# A minibinder interface on a DUF2188 protein from Wolbachia pipientis

## The starting design and its position on the target

The starting design was a 79-residue minibinder that lay across several strands of a DUF2188 domain-containing protein from Wolbachia pipientis, whose sequence here may represent a single domain. All structures and binding effects described below were computed, and none is an experimental result.

Target sequence: MTMQRRSTQRQSGEGKVFIHVTPSKNDSKWHVKEIGSKDEPRVYDTKEQAVKEAERDAREKSAREDVKSHVVIHDEHGKFEVVENFESH

Starting binder sequence: SYLRRIDVRTFDINKESDIIRYMREVVGVNESQLRKVLRHVRLAIPGFPQTADLGEIVVIIYRDGDRVVLNVLREVEPQ

Predicted complex (target, then binder):
């Protein structure tokens, strides 16, 4: 892990995936969106469902692509609440 | 490595000088990292948070009306 801190090259920093769980004020739904993805956000009825789906996506992404994934969970006001970390195993 | 939030600050979207000062003086980022943060601040719209991945520092940016909220995360050892 110490090697990652000194490097700014694309390889060490390119292994992170961020998936956001955010509220939608338009319809009182919850969105799951991967940063950098061209796909539209997935929409769920509740925060709990959105979080579970985001966690599943993060685990699958980490295992499939050997990357570290992070689920960034926002509260019902849109503010950062917590980040969950997923290893590549 | 795990990410953990180490700070959170709110700024007026029309006063980027406050964001610049904070990122330089409190967080301690270099100019390349600073430019990346500002680009993401400018892209932030409600409902679409931004992620500025600076390496060991990650900034999650959320637009709240005329303000932006910067959540500064840092890589830490998972213990």
């Amino acid at each position: 892990m110490t090697m990652q801190r000194r490097s700014t090259q694309r390889q060490s920093g390119e292994g992170k995936v961020f998936i956001h769980v955010t509220p939608s004020k338009n319809d009182s739904k919850w969105h799951v969106k991967e940063i950098g993805s061209k796909d539209e956000p997935r929409v769920y009825d509740t925060k709990e469902q959105a979080v579970k789906e985001a966690e599943r996506d993060a685990r699958e992404k980490s295992a499939r692509e050997d990357v570290k994934s992070h689920v960034v969970i926002h509260d019902e006001h849109g503010k950062f609440e917590v980040v969950e970390n997923f290893e590549s195993h | 490595s795990y990410l953990r939030r180490i700070d959170v600050r709110t700024f007026d979207i029309n006063k980027e000088s406050d964001i610049i000062r904070y990122m330089r003086e409190v967080v301690g980022v270099n100019e390349s990292q600073l430019r990346k943060v500002l680009r993401h601040v400018r892209l932030a719209i409600p409902g679409f948070p931004q992620t500025a991945d600076l390496g060991e520092i990650v900034v999650i940016i959320y637009r709240d009306g005329d303000r932006v909220v910067l959540n500064v995360l840092r890589e830490v050892e998972p213990q």

The binder's L3, T51, D53 and V58 gathered around target F18, while its R5, N71 and L73 met target F80. Binder I60 rested against target H20 and V72, and binder P49 against target H20, T22 and H74. Among the polar links, the binder's D53 and E75 formed salt bridges with target K16, its T51 hydrogen-bonded to target H20, and its L3 made a backbone hydrogen bond to target N85. Each mutant was made from the best design so far and compared with it.

## The strands facing target F80, and the second helix

The mutant I60N+N71W was a poorer predicted binder. In the third strand, asparagine kept the contact with target V72 and reached F80, but lost H20. In the fourth, tryptophan spread beyond target F80 to E81 and V82. Binder Y62 gained contact with target F80 as binder R5 lost it. Placing a polar amide among nonpolar side chains may have been costly, although the two mutations were not separated.

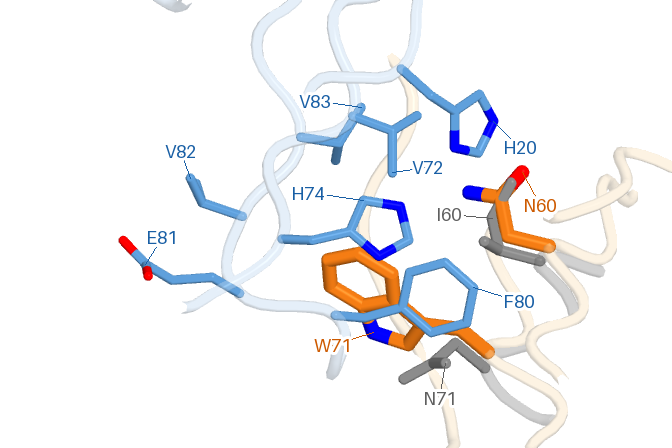
I60N+N71W near target H20, V72 and F80, with old side chains in gray, new ones in orange and target residues in blue. The close-ups each come from a single predicted structure, whose polar contacts are dashed; some don't hold up in repeat predictions, and the text doesn't count them.

K36R left predicted binding about the same and was not retained. Neither lysine nor arginine at this site in the second helix touched the target steadily, and the charge was conserved. Binder Y62 lost its hydrogen bond to the backbone of target H77 at no evident cost.

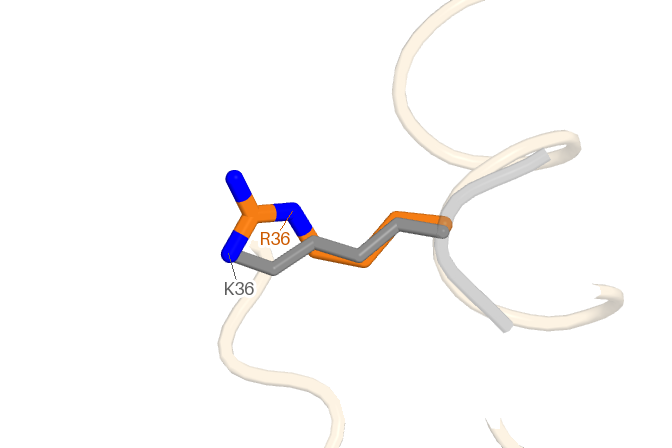
K36R, with no target residue close enough to be drawn.

For L3Y+L73M, the predicted effect was strongly negative, and the mutant could not be placed reliably on the target. In the first strand, L3 had lain against target F18 and H70; in the fourth, L73 had met target F80 and V83. A bulky ring or a longer, flexible chain could have disturbed either fit.

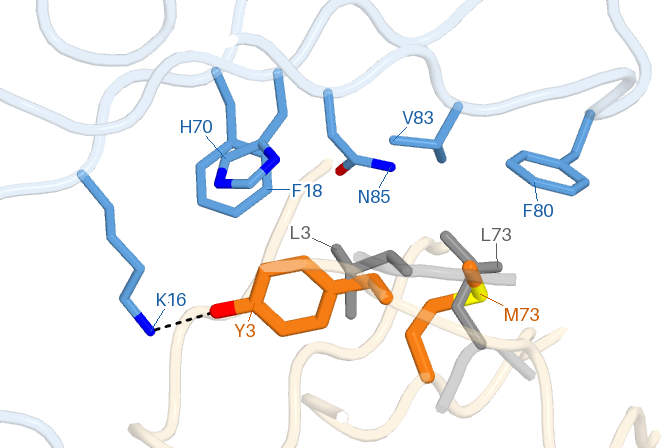
L3Y+L73M with target F18, H70, F80 and V83.

## The loop at position 48 and the hydrophobic contacts

F48Y+E75G was a better predicted binder and became the best design so far. Neither aromatic residue at loop position 48 contacted the target steadily, and glycine in the fourth strand gave up the salt bridge to target K16. The contacts therefore did not explain the gain, and this mutant alone could not assign it to either mutation.

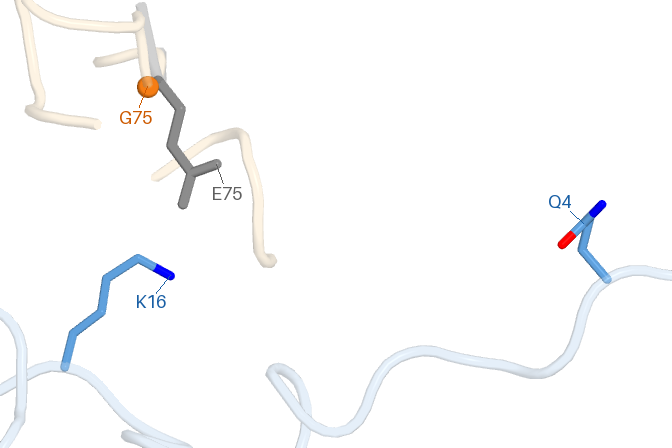
E75G with target Q4 and K16.

I60L had a large negative predicted effect. Isoleucine had by then been touching target H20, V72 and F80, whereas leucine yielded no dependable binding arrangement. The two residues are isomers, so shape probably mattered: isoleucine branches next to the backbone, which also suits a strand.

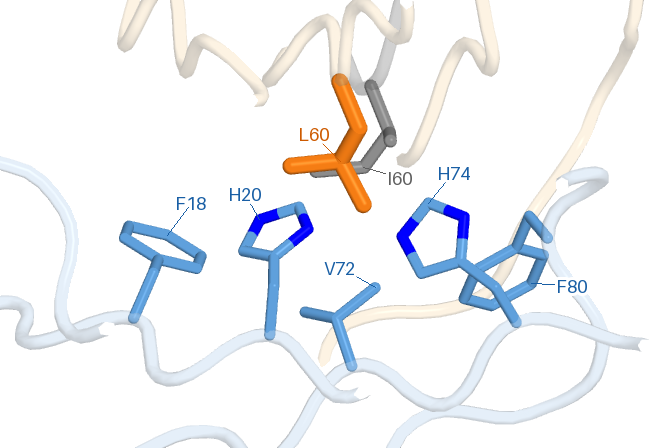
I60L among target H20, V72 and F80.

The single mutant L73Y was a much poorer predicted binder, and its position on the target was uncertain. Leucine had fitted against target F80 and V83, a nonpolar patch that may have lacked room for tyrosine's rigid ring and hydroxyl group.

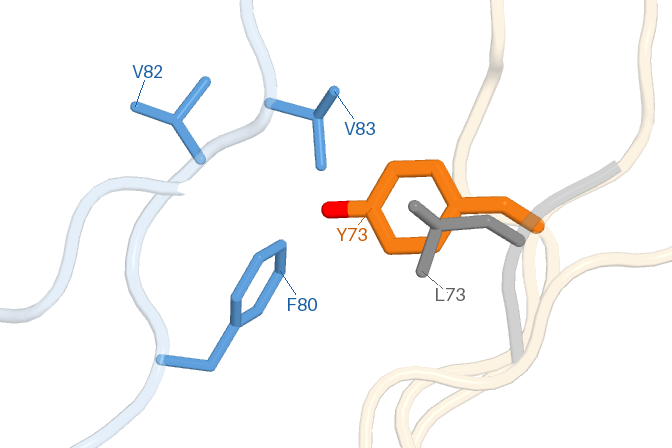
L73Y beside target F80, V82 and V83.

With L3G, the predicted effect was again strongly negative. Glycine retained neither the contacts with target F18 and H70 nor the backbone hydrogen bond to N85. The binder's R5, D53 and V58 also parted from target F80, F18 and K16, respectively, though binder I6 reached F80. Leucine thus appeared to anchor the first strand and support neighbouring contacts.

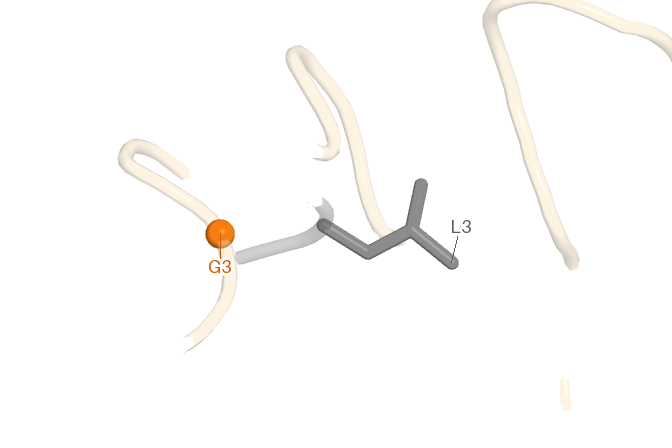
L3G, with the old binder laid onto the new pose and no target residue close enough to be drawn.

## The chain ends and the surroundings of target F18

P78R was a poorer predicted binder. Neither residue in this C-terminal loop made a steady contact, so the interface offered no direct explanation. Losing proline's rigidity or adding positive charge might have contributed.

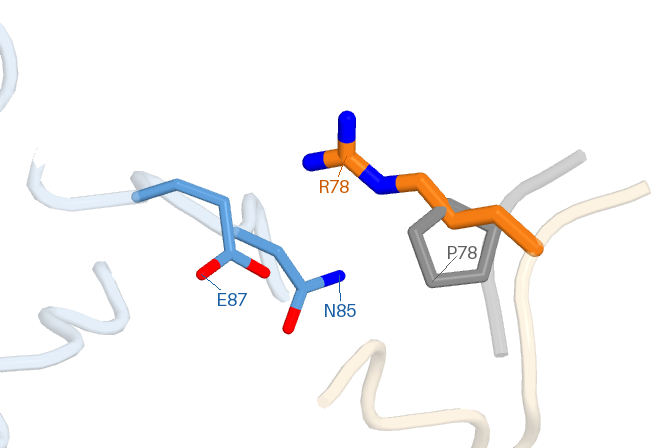
P78R with target N85 and E87.

The predicted effect of R5V was negative and large. Valine in the first strand still touched target F80, as arginine had, but binder L73 no longer did. The long arginine side chain may have helped organize the binder around that ring, although the modest change in contacts left the size of the loss unexplained.

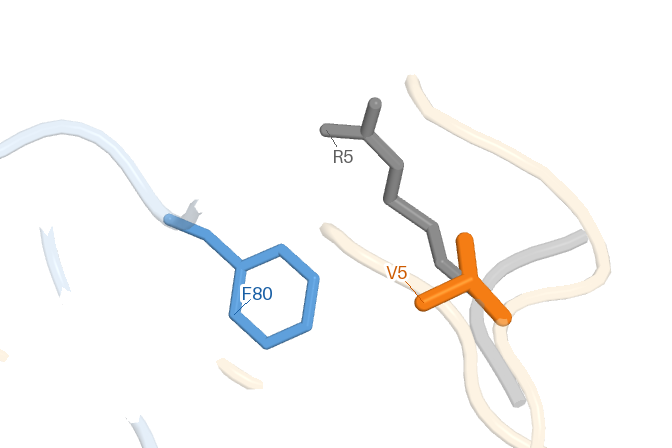
R5V beside target F80.

S1K proved a far poorer predicted binder, with no convincing placement on the target. The N-terminal serine had no steady contact in the best design so far, but had hydrogen-bonded to target K68 in the starting design. Repulsion between the two lysines was one possible cause.

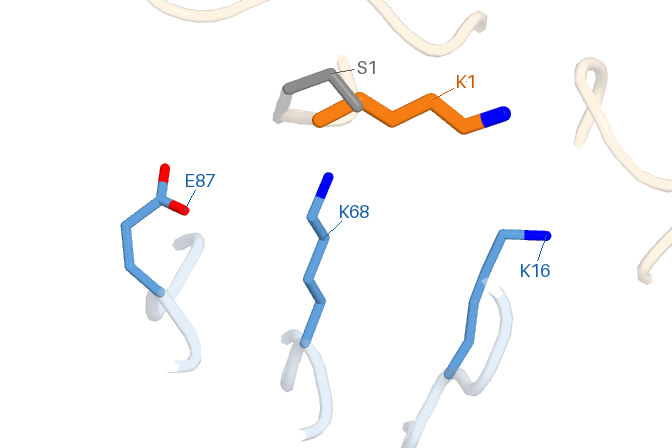
S1K with target K16, K68 and E87.

V58F also had a strongly negative predicted effect and left the arrangement of the complex unresolved. Valine in the third strand had sat against target K16 and F18. With several binder residues already surrounding F18, there was probably little space for a phenyl ring.

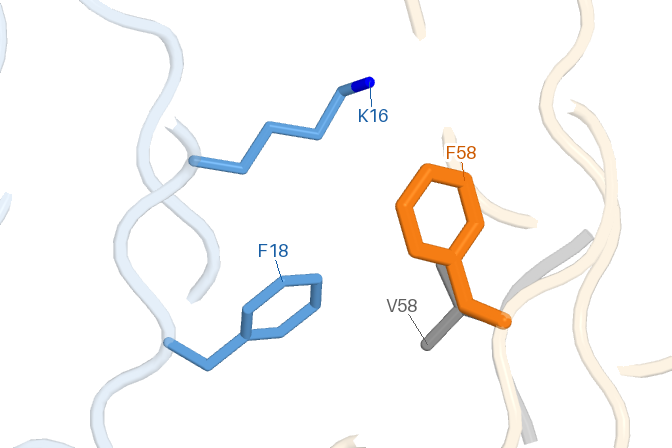
V58F beside target K16 and F18.

## The end of the second helix and the target's lysines

P46G gave a better predicted binder and was carried forward. Neither proline nor glycine at the end of the second helix touched the target steadily. However, binder Y48 now met target H31 and K33, and binder Y62 reached target H74, while the binder's V58 and I60 lost target K16 and H20, respectively. A freer backbone plausibly allowed the adjoining loop to settle against the target.

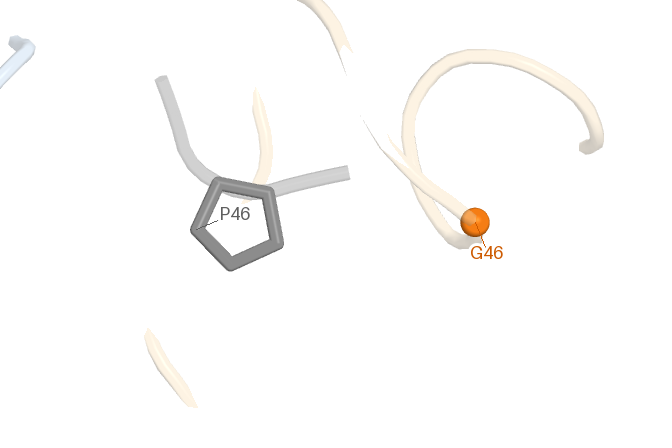
P46G, with the old binder laid onto the new pose and no target residue close enough to be drawn.

The predicted effect of G75E was positive, and this reversion became the best design so far. Glycine had made no steady contact, whereas glutamate formed salt bridges with target K16 and K68, supplying a negative charge well suited to both lysines. This suggested that the earlier gain from F48Y+E75G had come from the tyrosine, although P46G had since changed the background.

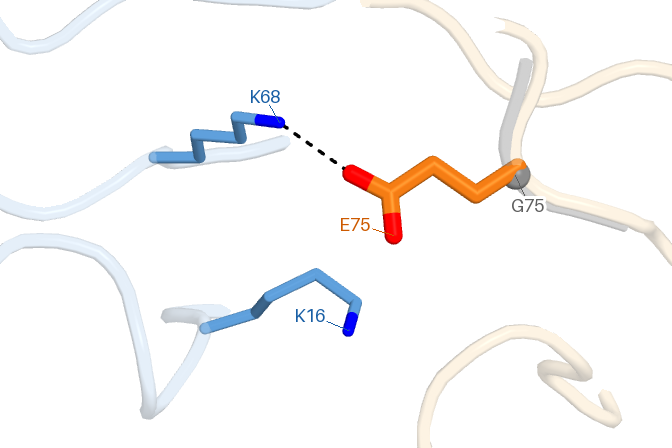
G75E with target K16 and K68.

## The surface around target H20 and H31

Y48F+I60L was a far poorer predicted binder. Y48 had hydrogen-bonded to target H31 and rested against H31, K33 and P41; phenylalanine, lacking the hydroxyl, lay against H20 and K33 instead. L60 preserved the contacts with target V72 and F80, but binder L3 lost its backbone hydrogen bond to target N85. Because I60L alone had been strongly unfavourable, the decline could not be attributed specifically to the missing hydroxyl.

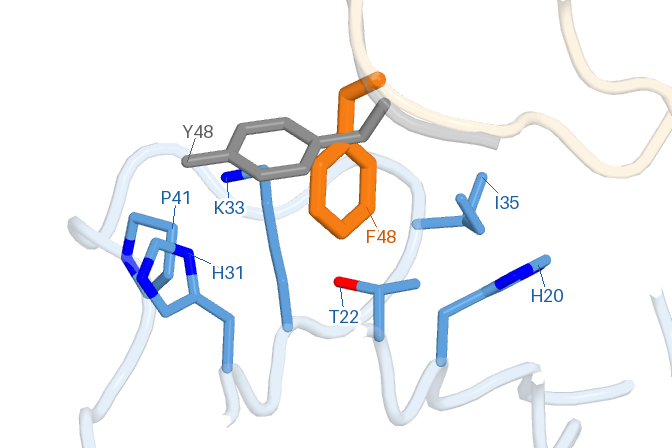
Y48F with target H20, H31, K33 and P41.

For T51L, the predicted effect was sharply negative. Threonine in the second strand had touched target F18 while hydrogen-bonding to H20. Leucine kept F18 and reached target I35 and V72, but could not form that bond. The binder shifted, its Y48 no longer resting against target H31, K33 and P41, and its S1 meeting target K68. The added nonpolar contact apparently could not replace a small polar side chain.

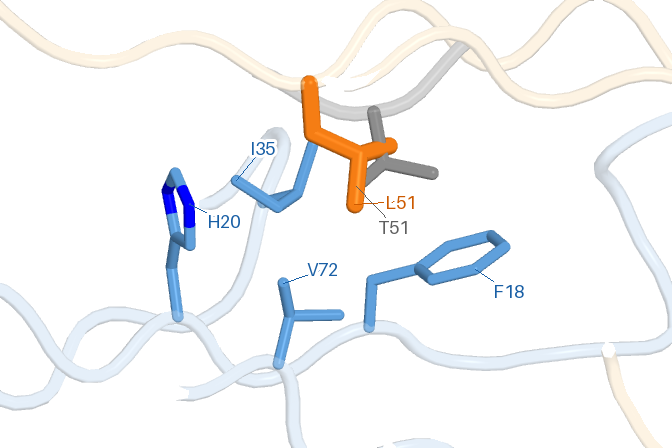
T51L among target F18, H20, I35 and V72.

Y48E+I60R was a much poorer predicted binder, for which no reliable complex emerged. The pair removed the ring lying against target H31, K33 and P41 and introduced a long, charged side chain where isoleucine had met target V72 and F80. Arginine seemed ill suited to that nonpolar site, but either mutation could have contributed.

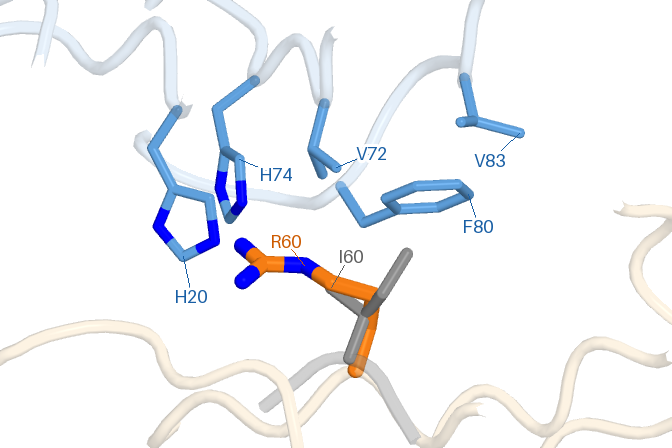
I60R with target H20, V72 and F80.

## The margins of the interface

The predicted effect of G46E+Q50A was essentially neutral, and the pair was not kept. Position 46 remained without steady contact, and alanine in the second strand only grazed target H20 and I35, as glutamine had. Binder P49 gained target H20 and K33, perhaps compensating as binder Y48 stopped resting against target H31, K33 and P41.

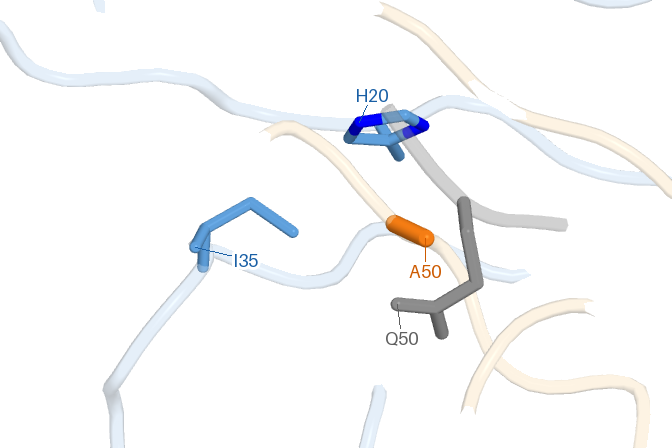
Q50A near target H20 and I35.

Y62E+E77D was neither a better nor a poorer predicted binder and was also left aside. In the third strand, glutamate lost tyrosine's contact with target H74, kept K79 and F80, and added a hydrogen bond to the F80 backbone. The shorter D77 in the terminal loop lost a marginal contact with target K68. Binder R5 regained target F80 while binder L3 lost its backbone bond to target N85, and these exchanges may have balanced.

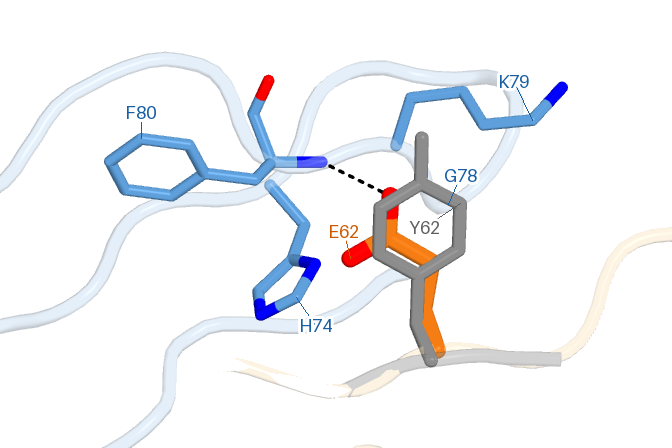
Y62E with target H74, G78, K79 and F80.

## The final complex and the target's preferences

The best design overall carried P46G and F48Y, with E75 restored. It was a far better predicted binder than the starting design, and its interface was modelled with confidence.

Final binder sequence: SYLRRIDVRTFDINKESDIIRYMREVVGVNESQLRKVLRHVRLAIGGYPQTADLGEIVVIIYRDGDRVVLNVLREVEPQ

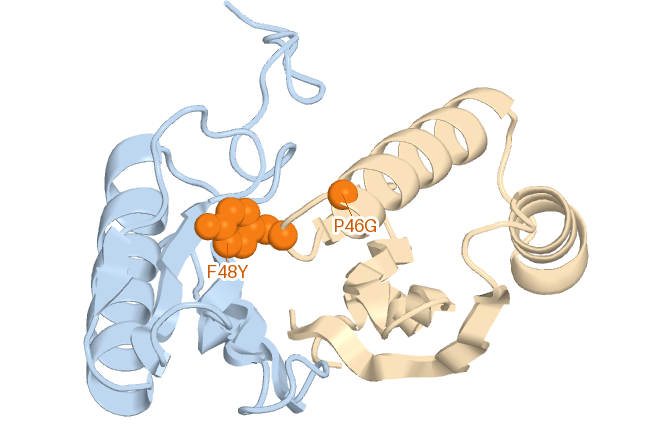
The final complex, with the target in pale blue, the binder in pale orange and side chains that differ from the start as orange spheres.

The predictions favoured closely fitting aliphatic side chains on the target's nonpolar surface: binder L3 and V58 at target F18, binder I60 at target V72 and F80, and binder L73, although its contacts were not steady in the final complex. They also favoured a small hydrogen-bonding residue at binder position 51 for target H20, and acidic residues facing the target's lysines, with binder E75 reaching K16 and K68 and the unvaried D53 meeting K16. Glycine rather than proline at binder position 46 was preferred, probably together with Y48 near target H31, while positions 36, 50, 62 and 77 appeared more tolerant.

The predictions argued against larger aromatic residues at binder positions 58 and 73, removal of the side chain at 3, leucine at 51 or 60, valine in place of R5, and basic residues at 1 or 78.